Target, a low molecular weight phosphatase family protein from Gammaproteobacteria: MKKVLFLCTGNYYRSRMAEEYFNHLCQEANLDYHADSRGISQSLEGNGNVGNIAHEVVEILKAIAVTCHSQNRKPISVSPQDFVEYDHIIALDRTEHLPMLNENFAAFADRVHYLNVGDVHVEPVYVAVVKLVKQIDSLFHNLNAGDKAF

Starting design, a 68-residue minibinder: MKLSRRERRRLEREERRKKRKEGFPKIDKFIEESRKEYREELPDMSPEEIEEQFKDYPELKEYFLSMD

Backbone model:
Amino acid sequence: MKKVLFLCTGNYYRSRMAEEYFNHLCQEANLDYHADSRGISQSLEGNGNVGNIAHEVVEILKAIAVTCHSQNRKPISVSPQDFVEYDHIIALDRTEHLPMLNENFAAFADRVHYLNVGDVHVEPVYVAVVKLVKQIDSLFHNLNAGDKAF
Amino acid sequence: MKLSRRERRRLEREERRKKRKEGFPKIDKFIEESRKEYREELPDMSPEEIEEQFKDYPELKEYFLSMD
Repeated sequence: MKKVLFLCTGNYYRSRMAEEYFNHLCQEANLDYHADSRGISQSLEGNGNVGNIAHEVVEILKAIAVTCHSQNRKPISVSPQDFVEYDHIIALDRTEHLPMLNENFAAFADRVHYLNVGDVHVEPVYVAVVKLVKQIDSLFHNLNAGDKAF
Repeated sequence: MKLSRRERRRLEREERRKKRKEGFPKIDKFIEESRKEYREELPDMSPEEIEEQFKDYPELKEYFLSMD
């Protein structure tokens, strides 16, 4: 089984949706991959986020018939160990996440693939969510076709 | 240059989004505000723009066009 890690800043919104949607696609197609997600920020407590996961993420996943399996877990910060355990590491917004990774995880930054899905201050949720599912579909298609698309 | 009503409304929404970073609010609150903003944006979009935005994702189109 190969492992995929999705990163956003806080592991509360974007990377949680990516994790659940990718795993859904894998289950539907019997692809032997598993995705997890983490936050690049090392300070997830006290950041103003309440509960385990953005409620809008759960509602959107429900609308597209994807079961949310992670809704009972808190956001988790990425650790150096994660960069060596996962076969593919994908950060959701190059503009935001490349500088963060270079600051705190520079040794691993060259291993990371970058998408362009912006947080709520960059673009509206309906734009970001459509971009996210489209880019995850493309990633999934490439991995399912033989692991060549990075 | 003169701005159309549509362009002025678009720029106003963009300015509100940028101010969220300055305002120090919770992500859930920002997501709810973004939800209200697409209510403002969708009436300004043509049917062709709506179709292009949600191309291949009709369940997302239905979700975001549906308001409770």

The site on the target spanned two helices, His55 to Ile64 and Val125 to Asp137, together with loops carrying Tyr12, Tyr13, Gly48, Asn49, Val120 and His121. The binder met it mainly through its second and fourth helices and the segment between them. All structures and binding outcomes here were computational predictions, and none was measured.

## Mutant 1: Q53V

Gln53, in the binder's third helix, lay against the target's Tyr126. Swapping it for valine was predicted to be harmful. Valine still touched Tyr126, but binder Arg17 lost target Pro124 and binder Ile31 lost target Val125, suggesting a small shift in the pose.

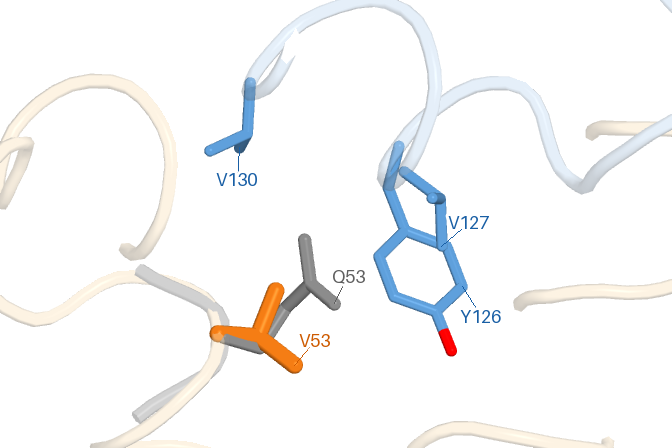
Q53V beside target Tyr126, Val127 and Val130, with the old side chain gray, the new one orange and target residues blue. The close-ups each come from a single predicted structure, whose polar contacts are dashed; the text counts only contacts that most of the models share.

## Mutant 2: I31V and Y57M

The binder's Ile31, in helix 2, touched target Tyr13, Glu56 and Val125. Its loop residue Tyr57 rested on target Val133 and Lys134 and hydrogen-bonded to Asp137. With both swapped, the modelled interface deteriorated sharply, and no reliable pose emerged. Valine's shorter reach or the missing tyrosine could have been responsible.

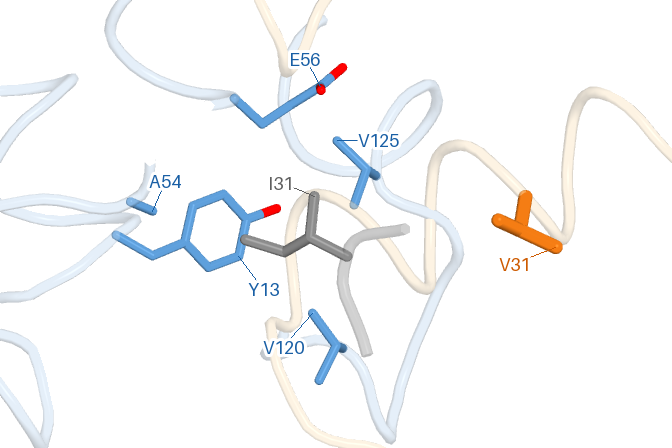
I31V, overlaid on the earlier pose, near target Tyr13, Glu56 and Val125.

## Mutant 3: D28H and F64V

Asp28 of the binder hydrogen-bonded to target Tyr12, while Phe64, in helix 4, nestled among target Ile60, Val125, Tyr126 and Val129. This pair was predicted to destabilize the complex severely. The binder could not be placed with confidence, perhaps because a polar anchor and a large hydrophobic one changed at once.

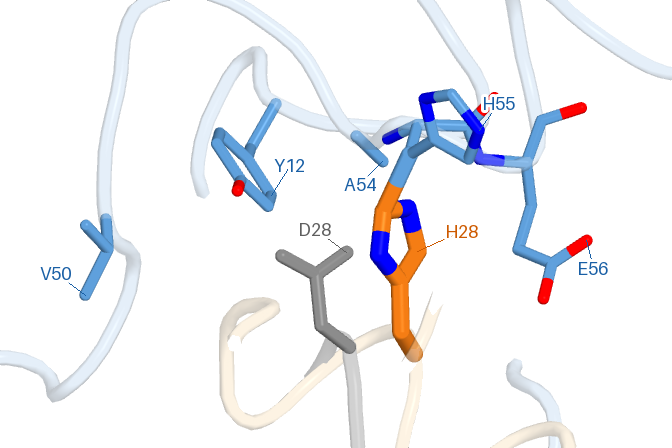
D28H near target Tyr12, His55 and Glu56.

## Mutant 4: R17A and Y63F

In the binder's first helix, Arg17 touched target Glu123 and Pro124. Binder Tyr63 lay across target Glu56, Glu59, Ile60 and Ala63, hydrogen-bonding to Glu56. The mutant scored below the starting design and had no dependable pose. Phenylalanine lacks the hydroxyl for that bond, though trimming the arginine may also have mattered.

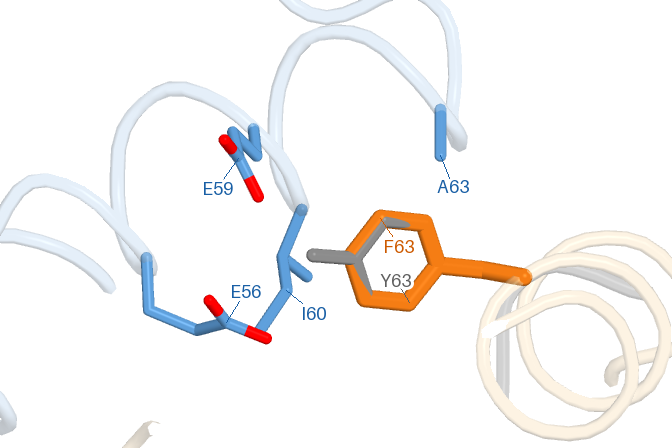
Y63F near target Glu56, Glu59, Ile60 and Ala63.

## Mutant 5: F54Q

Phe54, in the binder's third helix, covered target Tyr126 and Val130. Glutamine here was predicted to be very harmful, leaving the binding mode unresolved. A polar amide was probably a poor substitute for a ring on this nonpolar patch.

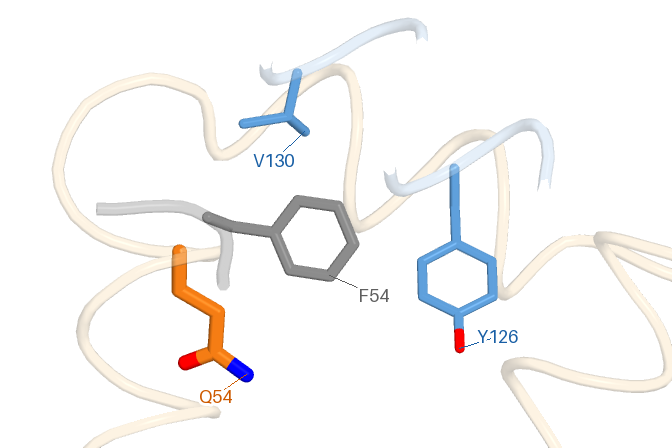
F54Q beside target Tyr126 and Val130.

## Mutant 6: F54A

The same binder ring over target Tyr126 and Val130 was next cut back to alanine. The result scored far below the starting design, again without a credible pose. Alanine is nonpolar, so the two swaps together suggested that this position needed bulk as well as hydrophobicity.

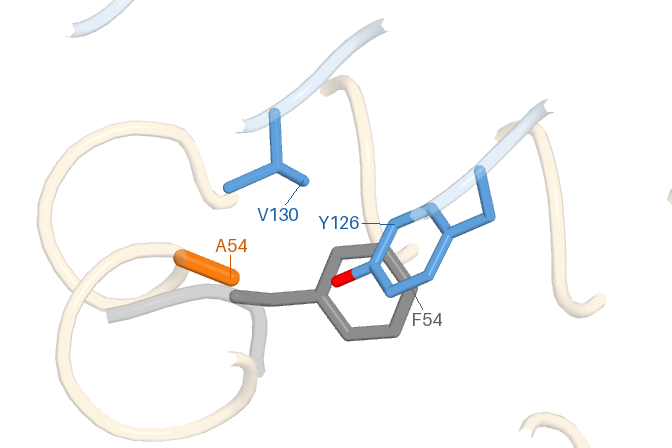
F54A beside target Tyr126 and Val130.

## Mutant 7: R17K and F64N

These swaps replaced binder Arg17, next to target Glu123 and Pro124, and binder Phe64, in the target's hydrophobic cleft between Ile60 and Val129. The modelled interface deteriorated greatly, and docking became uncertain. Since lysine kept the charge, the polar asparagine was the likelier cause, although it was not tested alone.

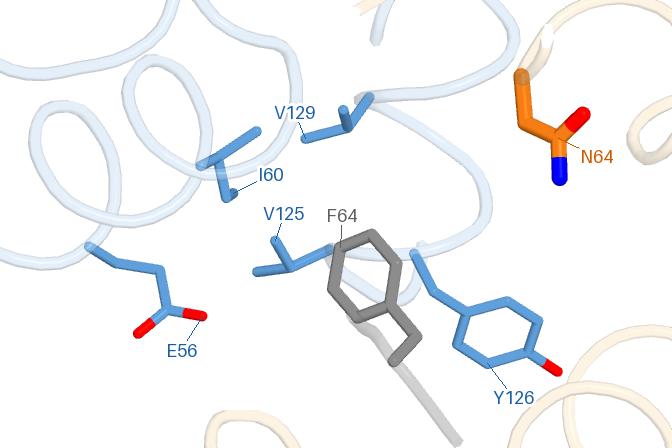
F64N, overlaid on the earlier pose, among target Ile60, Val125, Tyr126 and Val129.

## Mutant 8: I27W and F30Q

Near the start of binder helix 2, Ile27 touched target Tyr12 and Asn49, with a backbone hydrogen bond to the latter, and Phe30 leaned on target Val120. The swaps were predicted to stabilize the complex, making this the best design so far.

Trp27 gave up Asn49 but spread over target Tyr12, Tyr13, Ala54 and Val120. Gln30 kept the Val120 contact, while binder Asp28 stopped packing against Tyr12. The broader tryptophan footprint might have helped, but the two swaps could not be separated.

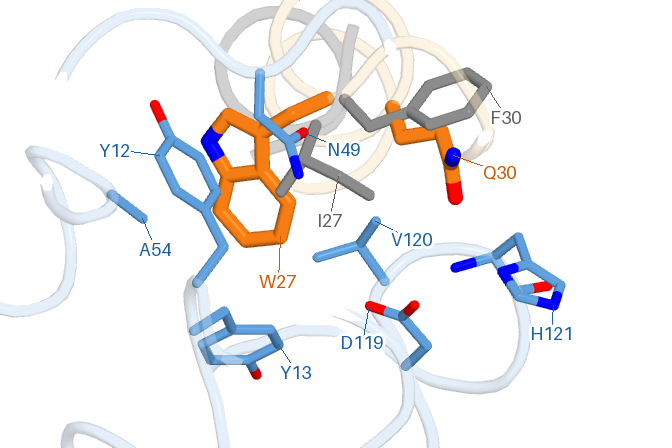
I27W and F30Q near target Tyr12, Tyr13, Asn49, Ala54 and Val120.

## Mutant 9: W27I and S34E

Building on mutant 8, binder Trp27 was withdrawn from target Tyr12, Tyr13, Ala54 and Val120, and binder Ser34, which hydrogen-bonded to the backbone of target Val125, became glutamate. The combination scored below the best design so far. Ile27 recovered its original contacts, and Glu34 kept the backbone bond while touching Val120 and Val125. The contacts gave no clear explanation, though a charge between two valines may have been costly.

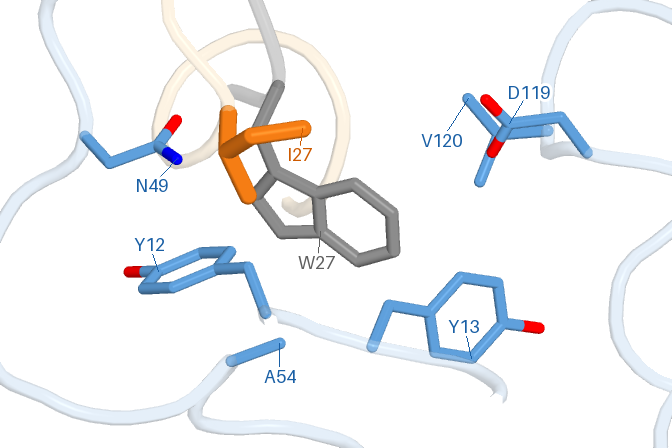
W27I near target Tyr12, Tyr13, Asn49 and Val120.

## Mutant 10: Y63N and F64L

The binder's neighboring rings, Tyr63 and Phe64, together covered target Glu56, Ile60, Ala63, Val125 and Val129, among others. Replacing both was predicted to be highly harmful. No trustworthy pose remained, plausibly because the smaller side chains left too much of the cleft unfilled.

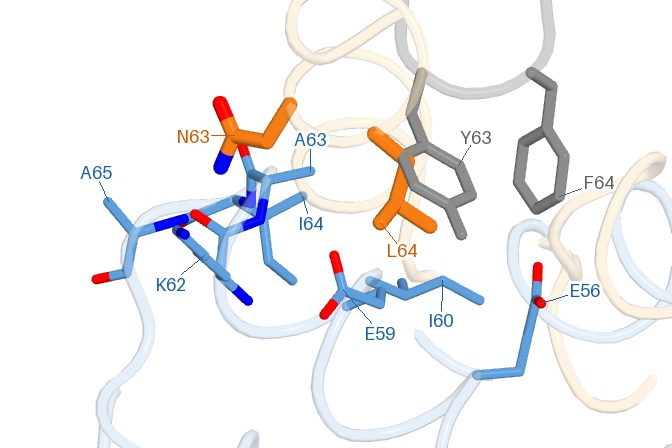
Y63N and F64L, overlaid on the earlier pose, near target Glu56, Ile60, Ala63 and Ile64.

## Mutant 11: W27I and L42H

Binder Trp27, beside target Tyr12 and Tyr13, again became isoleucine, this time with a swap of binder Leu42, which touched target Tyr126. The mutant fell far below the best design so far and yielded no convincing pose. Isoleucine had docked well in the starting design, so suspicion fell on the more polar histidine.

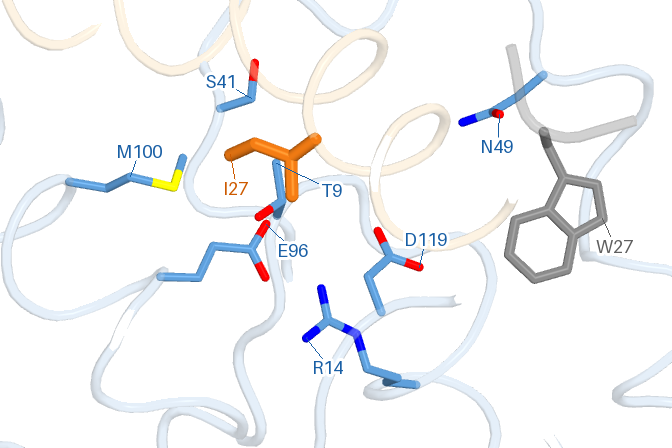
W27I, overlaid on the earlier pose, with target Arg14, Asn49 and Asp119.

## Mutant 12: E41P and Y57F

Glu41, late in binder helix 2, hydrogen-bonded to target Tyr126, and binder Tyr57 did likewise with target Asp137. These swaps were predicted to destabilize the complex strongly, and the pose was indeterminate. Neither new side chain could make those bonds, and proline may also have distorted the helix.

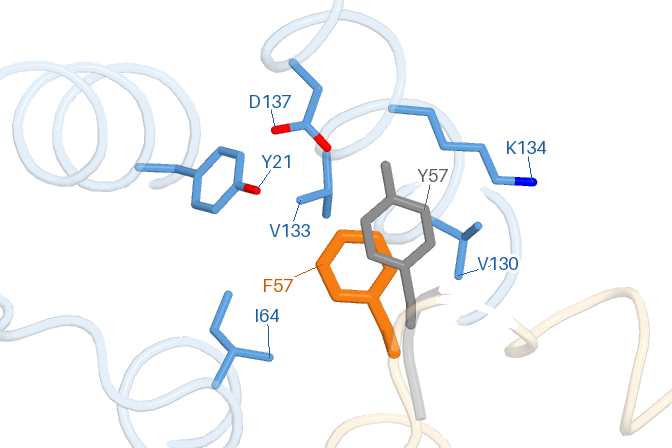
Y57F near target Val133, Lys134 and Asp137.

## Mutant 13: W27I and Y38A

Here the swap of binder Trp27, on the target's Tyr12 and Tyr13, was paired with shortening binder Tyr38, which rested against target Tyr126. The modelled interface improved, and this replaced mutant 8 as the best design so far.

Ala38 still touched Tyr126, and Ile27 regained its backbone bond to target Asn49. Binder Asp28, Ile31 and Ser34 picked up packing on target Tyr12, Tyr13 and Val125, respectively. Removing a bulky ring may have let helix 2 settle closer. Tryptophan was evidently dispensable, since only F30Q and Y38A now differed from the start.

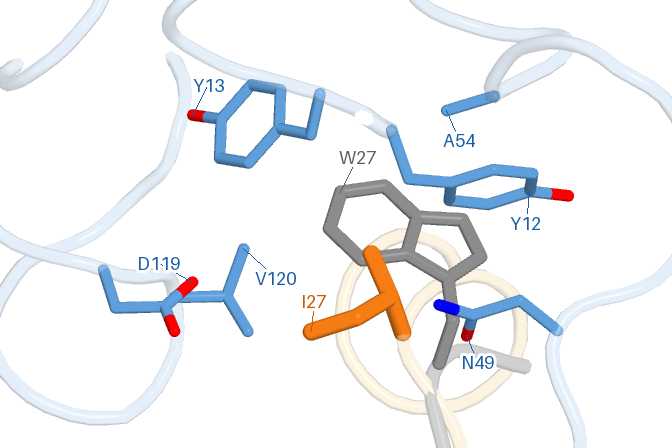
W27I among target Tyr12, Tyr13, Asn49 and Val120.

## Mutant 14: K26G

Lys26, in the binder loop leading into helix 2, touched target Gly48. Glycine was predicted to be helpful and was carried forward in the best design so far. It only grazed target Asn47, Gly48 and Asn49, but binder Ile27 now reached target Tyr13, and binder Asp28 gained a hydrogen bond to the backbone of target His55. A more flexible turn probably let these neighbors seat better.

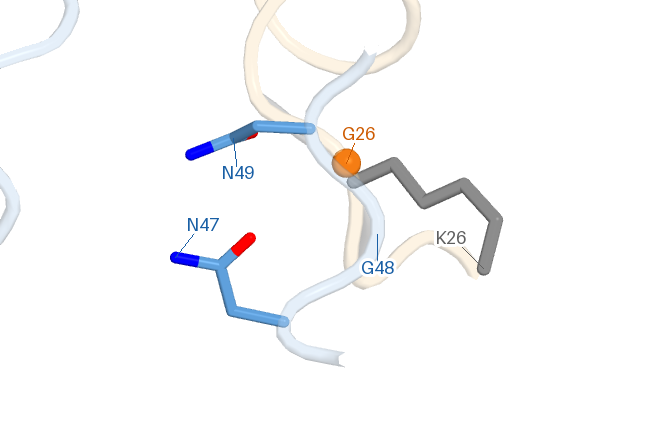
K26G beside target Asn47, Gly48 and Asn49.

## Mutant 15: E41F

Binder Glu41, still hydrogen-bonded to target Tyr126, was swapped for phenylalanine. The modelled interface deteriorated. The ring found no consistent partner on the target, so a polar bond had apparently been given up for nothing in return.

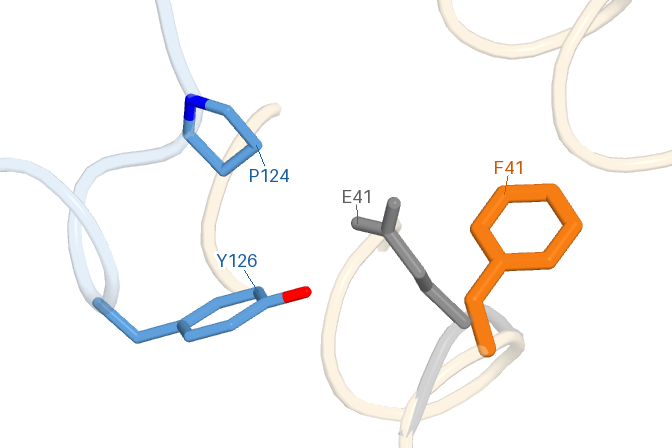
E41F near target Pro124 and Tyr126.

## Mutant 16: I31L

By now binder Ile31 touched target Tyr13, Glu56, Val120 and Val125. Leucine was predicted to be harmless, but offered no gain and was not kept. It made the same contacts, although binder Leu60 lost target Val133. At this size, the branching of the side chain seemed to matter little.

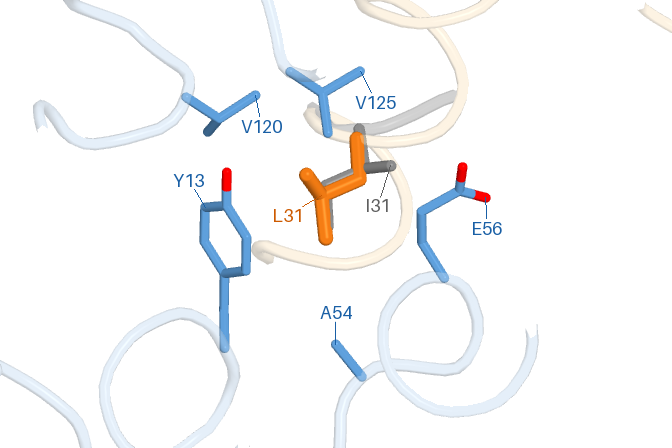
I31L among target Tyr13, Glu56, Val120 and Val125.

## Mutant 17: R35K and Y63M

Both binder residues engaged target Glu56, Arg35 through a salt bridge and Tyr63 through a hydrogen bond and packing. The mutant scored below the best design so far.

Lys35 preserved the bridge, whereas Met63 lost Glu56 and kept only target Glu59, Ile60 and Ala63. Binder Glu32 came close to the like-charged Glu56, binder Phe64 lost target Ile60 and Val129, and binder Leu60 lost target Val133. This suggested that the tyrosine had helped position helix 4, though lysine may have contributed to the loss.

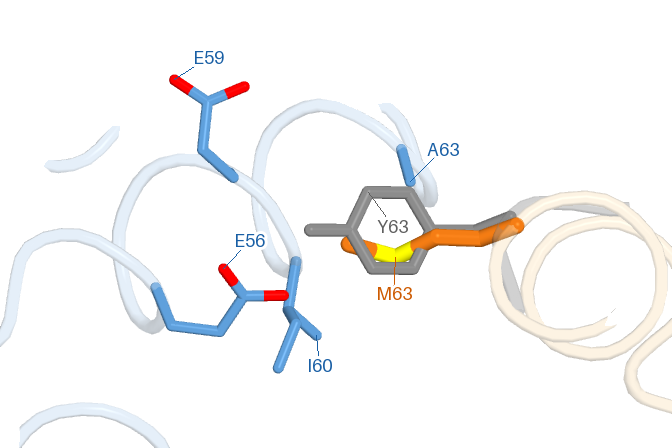
Y63M near target Glu56, Glu59, Ile60 and Ala63.

## Mutant 18: D28L and E41W

Binder Asp28 hydrogen-bonded to target Tyr12 and the His55 backbone, and binder Glu41 to target Tyr126. Making both hydrophobic was predicted to destabilize the complex substantially. Leu28 merely brushed target Tyr12, Asn49 and Val50, and Trp41 made no lasting contact. New interactions elsewhere, including a salt bridge from binder Arg35 to target Glu59, apparently could not offset the lost bonds and some lost packing.

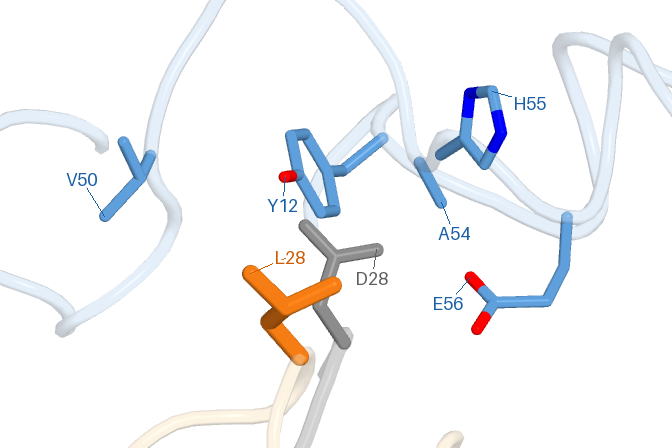
D28L near target Tyr12, Val50 and His55.

## What the predictions favored

The best design overall was mutant 14, carrying K26G, F30Q and Y38A. It scored far above the start and had a confidently modelled interface.

Final design: MKLSRRERRRLEREERRKKRKEGFPGIDKQIEESRKEAREELPDMSPEEIEEQFKDYPELKEYFLSMD

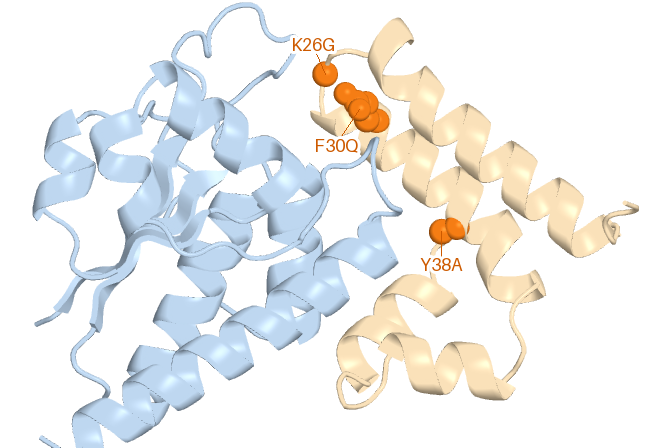
The final complex, with the target pale blue, the binder pale orange and the side chains that differ from the start as orange spheres.

The predictions favored large hydrophobic side chains over the target's Ile60, Tyr126, Val129 and Val130, supplied by binder Phe54, Leu60 and Phe64. The evidence was clearest for Phe54, since Phe64 was only swapped in pairs and Leu60 never. Binder position 31 accepted isoleucine or leucine, and Leu42 seemed worth keeping against target Tyr126.

Around that core, the best models kept polar partners: binder Asp28 for target Tyr12 and His55, Ser34 for the Val125 backbone, Arg35 and Tyr63 for Glu56, Glu41 for Tyr126, and Tyr57 for Asp137. Of these, only Glu41 was tested alone. Less bulk was favored at binder position 26 and probably at 38, while position 30 needed no ring. The predictions argued against shrinking the core aromatics or making them polar, trading hydrogen-bonding side chains for hydrophobic ones, and putting valine at binder position 53.